The target is a bifunctional nuclease family protein from Planctomycetota.

Target sequence: MALVAAKLSKVMVLDNKTYHTIFIEEAGGAKRHFPIEIGLFEAVALIRKLDGEDTLRPMTHDLMQNVVSALGGSIKEVHITELKNATFFAEVVIETEDGEVTVDARPSDALVLAASAKVDLFVDDSVFQASMTV

Starting binder: QAYIYIEMKSKNGNQIIFIFDIDPDDFPEEIEEEEIFDLNLSKEVKELLKKIFKIAKKNGNKDDIEFKFFKSDKEFEKFIEKIKQ

All structures and binding effects described here were computed, and it would take experiments to confirm them.

The first step was K11Y/N40Q, in two binder loops. K11 had only grazed target L50 and D51, and N40 had little contact with target D15. Predicted affinity was essentially unchanged, so the starting design remained the parent. Y11 settled against target I47, L50 and D51, while Q40 stayed at the fringe. Binder N12 gained contact with target L50, but binder Q85 lost its backbone hydrogen bond to target H33, and the gains and losses may have cancelled.

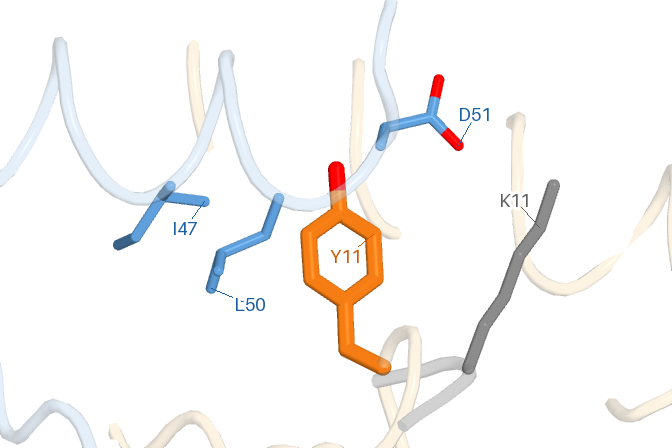
K11Y near target I47, L50 and D51, with the old binder laid onto the new pose, the old side chain gray, the new one orange and target residues blue. These views use one predicted model apiece and draw its polar contacts as dashes; some don't hold up in repeat predictions, and the text doesn't count them.

Next came S42T/Q85M. Binder loop residue S42 had hydrogen-bonded to target D15 through both backbone and side chain, and the terminal Q85 had made the backbone bond to target H33. The pair was predicted to strengthen binding and was carried into the new parent. T42 kept both bonds to target D15 and added one to N16, whereas M85 only brushed target H33 and binder E44 lost contact with target L40. Threonine retains the hydroxyl and its branching may steady the loop, although the two replacements were not separated.

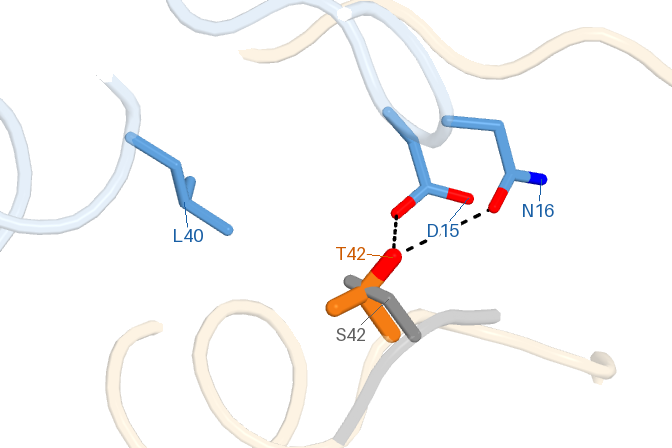
S42T with target D15, N16 and L40.

In L48G/I83Y, the binder's second helix gave up a leucine that lay against target V44 and I47, and its third helix an isoleucine whose backbone bonded to target K10. Predicted affinity decreased sharply. Y83 packed against target K10, M12 and F23, but G48 held no lasting contact, and binder T42 lost all its bonds to the target loop. Glycine removes hydrophobic surface and tends to destabilize helices, making it the likelier culprit.

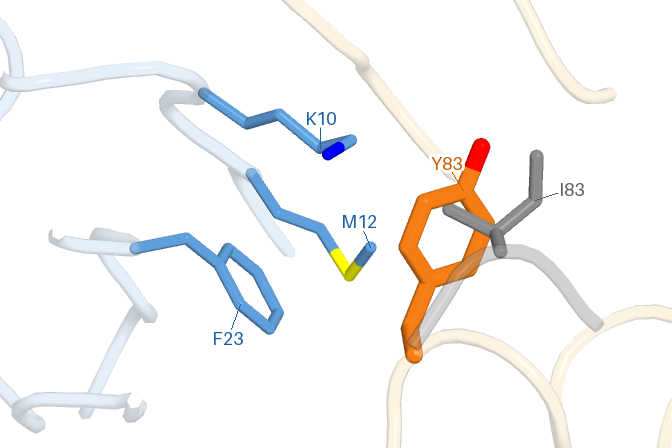
I83Y beside target K10, M12 and F23.

E44R/L48F changed two residues of the binder's second helix, E44 having rested on target F41 and L48 on target V44 and I47. This design came out behind in the prediction. R44 formed a salt bridge with target D15 and a hydrogen bond to N16, while F48 found no stable contact and binder T42 again lost its bonds. With neither glycine nor phenylalanine preserving the packing, position 48 seemed to need leucine's size and shape, though arginine may also have drawn the helix out of place.

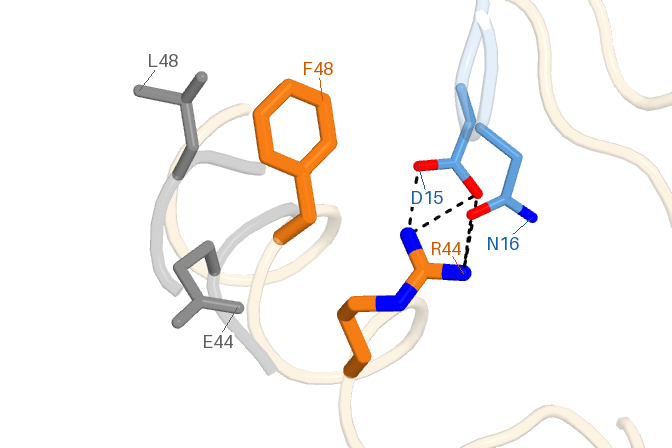
E44R/L48F with target D15 and N16, the old binder laid onto the new pose.

The following step, S10V/K84R, replaced a serine in the binder's first strand that touched target L50 and a lysine in its third helix that lay on target F23. It was predicted to weaken binding. R84 kept the F23 contact and added a backbone bond to target H33, but V10 did not hold on to target L50. Binder T42 also traded its hydrogen bond to target N16 for simple packing. Those losses may have mattered, but with several small gains nearby, the contacts gave no clear explanation.

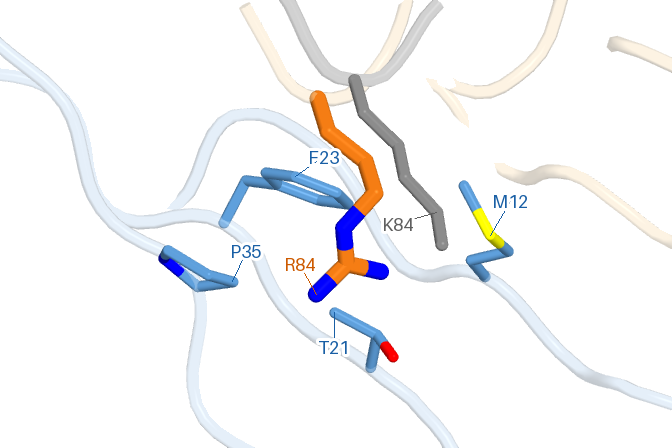
K84R among target M12, T21, F23 and P35.

E44I/V45K returned to the binder's second helix, where E44 contacted target F41 and V45 lay loosely near target V13, D15 and L40. The result was inferior by the score. K45 made a salt bridge with target D15, I44 had no persistent partner, and the bonds from binder T42 disappeared. Binder D21 bonded to target N16 but also came close to the like-charged D15. As with R44, a positive side chain reaching for target D15 may have displaced the existing arrangement.

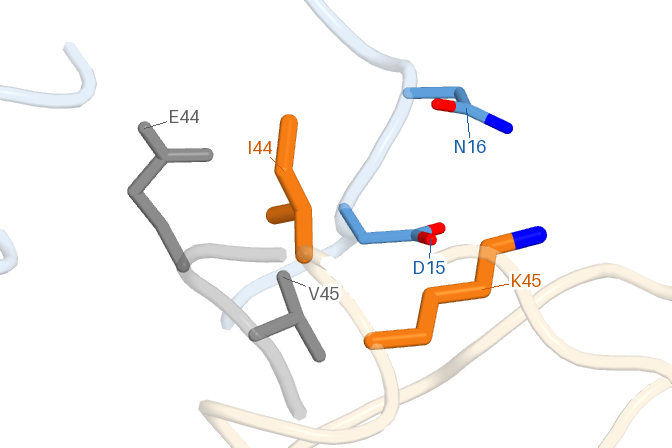
E44I/V45K with target D15 and N16, the old binder laid onto the new pose.

Q15W/I17D altered the binder's second strand, which paired with a strand of the target. Q15 made backbone bonds to target S9 and V11 and touched K10, while I17 bonded to target V11 and V13 and packed on M12. The change was predicted to be damaging. The strand pairing survived, W15 still touched target K10, and D17 stayed against target M12. Both D17 and binder E7 formed salt bridges with target K10, but the bonds from binder I83 to target K10 and from binder T42 to target N16 were lost. Aspartate is a poor strand former and a poor partner for methionine, which may have outweighed the charge pairing.

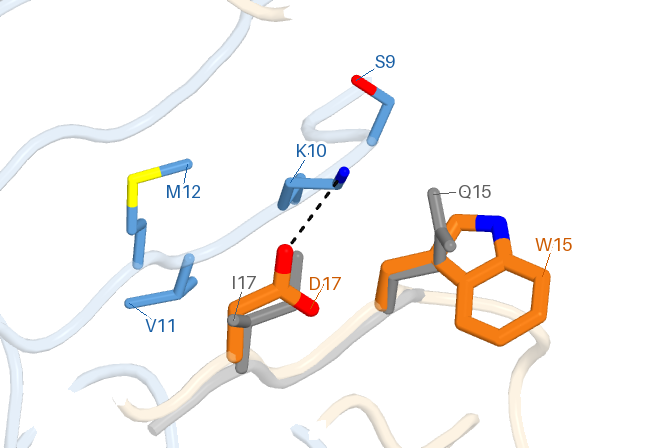
Q15W/I17D along target S9, K10, V11 and M12.

K54E/D73K reversed two charges in the binder's second and third helices, neither in sustained contact with the target. The prediction hardly moved, and the parent was kept. The new side chains also stayed clear of the target, which probably explains the indifference.

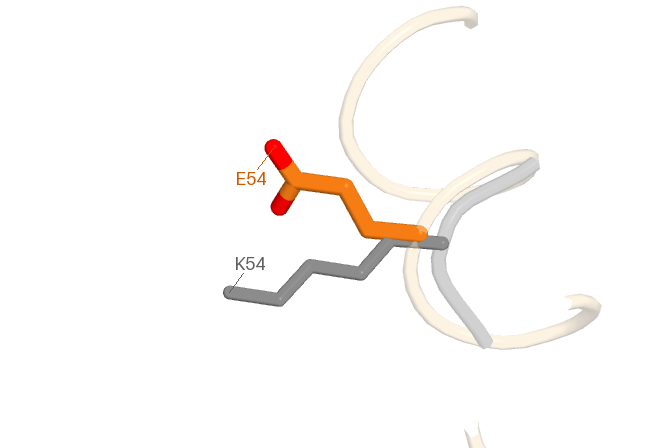
K54E, with no target residue near enough to draw.

In N14P/T42S, the binder's second strand lost an asparagine that bonded to the backbone of target L8 and touched L50, while position 42, bonded to target D15 and N16, reverted to serine. The pair was predicted to be tolerated, without displacing the parent. P14 packed against target L8, S9, K10 and L50, and S42 retained only a faint contact with target D15. Binder I55 gained a contact with target D51 as binder S10 lost its own with target L50. Proline's broader packing may have offset the missing hydrogen bonds.

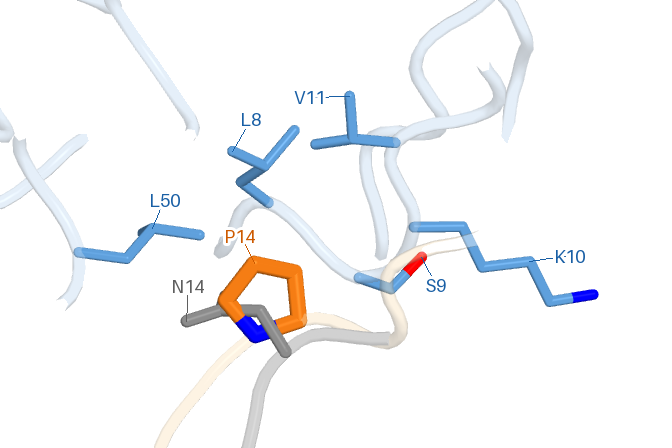
N14P against target L8, S9, K10, V11 and L50.

Then came I19L/K51G. Binder strand residue I19 packed on target M12 and L14 and made backbone bonds to V13 and D15, while K51 in the second helix formed a salt bridge with target E53 close to the like-charged R48. Predicted binding stayed level, and neither replacement was retained. L19 reproduced the isoleucine's contacts, and G51 had none. Losing an attraction and a repulsion together may have cost little.

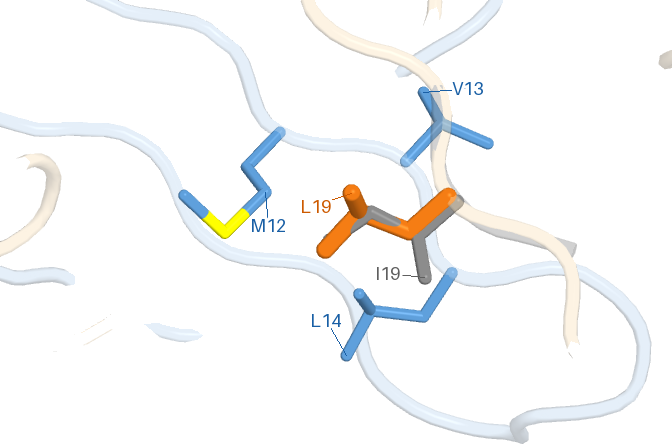
I19L with target M12, V13 and L14.

S10Y/I52Y put tyrosines in place of the binder serine touching target L50 and a second-helix isoleucine touching target I47. Predicted affinity fell. Both rings kept those contacts and hydrogen-bonded to target D51, which also gained a salt bridge from binder K51. However, binder N14 lost its packing on target L50, and binder T42 and I83 lost their bonds to target N16 and K10. The added bulk may have shifted the binder at the expense of the rest of the interface.

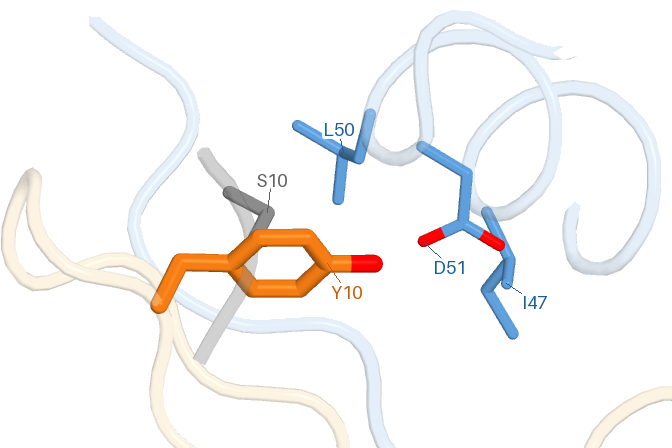
S10Y with target I47, L50 and D51.

The next step was N12R/E44I. Binder loop residue N12 had no regular target contact, and E44 touched only target F41. This design came out ahead in the prediction and became the parent. R12 bonded to the backbones of target K49 and A115 and packed on L50, A115 and K118, despite sharing that lysine's charge. I44 now covered target L40, F41 and V44, a hydrophobic patch better suited to isoleucine than to glutamate. Its failure to do so alongside K45 suggests that its value depended on its neighbours.

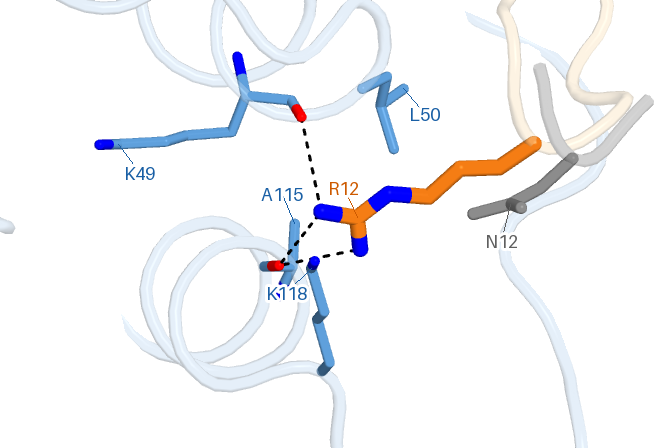
N12R with target K49, L50, A115 and K118.

R12G/N40A removed that arginine, with its contacts from target K49 to K118, and shortened a binder asparagine that skimmed target D15 and N16. The prediction showed no appreciable difference, and the parent stood. G12 made no steady contact and A40 remained marginal, but binder L41 gained a backbone bond to target D15 and packing on N16, and the bond from binder T42 to target N16 moved to its backbone. Either the arginine contributed less than its contacts implied, or the rearranged loop made up for it.

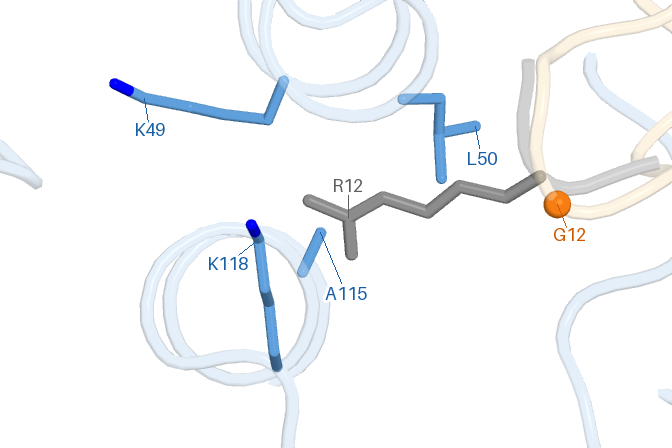
R12G with target K49, L50, A115 and K118.

N40L/I55N again replaced the binder asparagine at the edge of target D15 and N16, along with a second-helix isoleucine that had no firm contact in this parent. The pair was predicted to be advantageous, and both replacements were kept. L40 packed against target D15, while N55 only just reached target D51. Binder L41 and T42 made the same new contacts as with A40, this time with R12 still present. A nonpolar residue at 40 may help seat this loop, though a contribution from N55 could not be excluded.

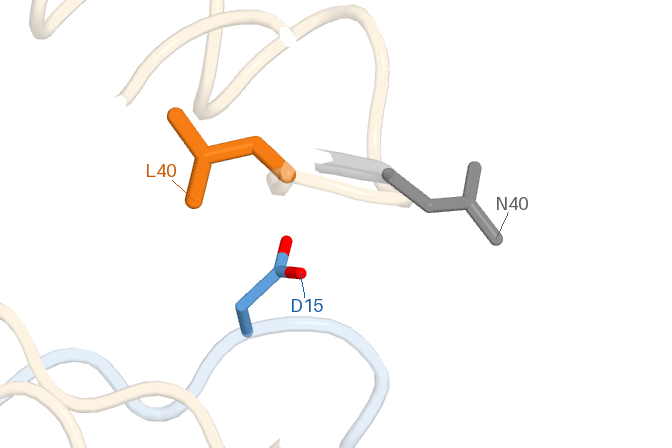
N40L against target D15.

E33M/D38K replaced two acidic residues in the binder's first helix, neither engaged with the target. The effect on predicted affinity was negligible, so the parent was unchanged. M33 and K38 likewise made no steady contact, consistent with this helix playing little direct part.

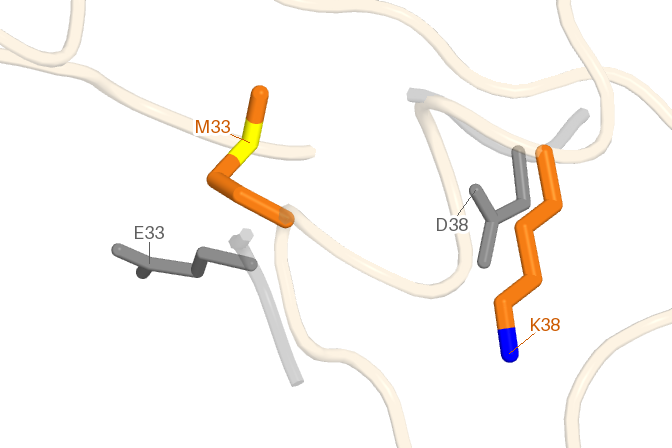
E33M/D38K, with no target residue within drawing range.

In R12Q/I19R, the binder arginine had contacted target K49, L50, A115 and K118, and the strand isoleucine had packed on target M12 while pairing with V13 and D15. The design fell far behind in the prediction. Q12 still engaged target L50 and A115. R19 kept the backbone pairing and touched target L14 but left M12, and binder K84 lost contact with target F23. Since even glycine had been accommodated at 12, and leucine at 19, a charge on this hydrophobic stretch of strand was the more probable cause.

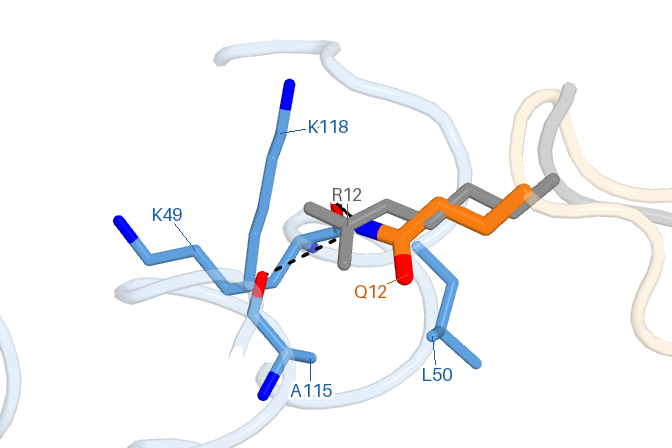
R12Q with target K49, L50, A115 and K118.

The best design was therefore the one produced by N40L/I55N. It carried N12R/N40L/S42T/E44I/I55N/Q85M, had a confidently modelled interface, and was far superior to the start in predicted binding.

Final binder: QAYIYIEMKSKRGNQIIFIFDIDPDDFPEEIEEEEIFDLLLTKIVKELLKKIFKNAKKNGNKDDIEFKFFKSDKEFEKFIEKIKM

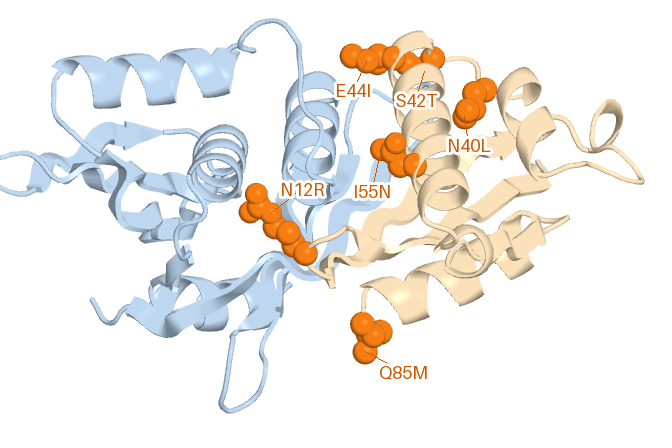
The final complex, with the target pale blue, the binder pale orange and side chains that differ from the start as orange spheres.

For this target, the predictions favor a binder strand whose positions 15, 17 and 19 pair with the backbone of target S9 to D15, with aliphatic side chains at 17 and 19 covering target M12. Alongside it, they favor isoleucine at binder position 44 and leucine at 48, over target L40, F41, V44 and I47. Target D15 and N16 appear best met by a loop with leucine at 40 and threonine at 42, using backbone and hydroxyl bonds. At the margins, a small serine at binder 10 and an arginine at 12 suit the region around target L50, although the arginine may be dispensable, and binder residues 83 to 85 rest against target K10, F23 and H33.

Because the replacements came in pairs, the cautions are inferences. The predictions argue against charges at binder 17 or 19, glycine or phenylalanine at 48, tyrosines at 10 and 52 together, and positive residues at 44 or 45 reaching for target D15. New salt bridges repeatedly failed to raise predicted affinity when existing packing or hydrogen bonds were lost, and charge changes away from the interface made little difference.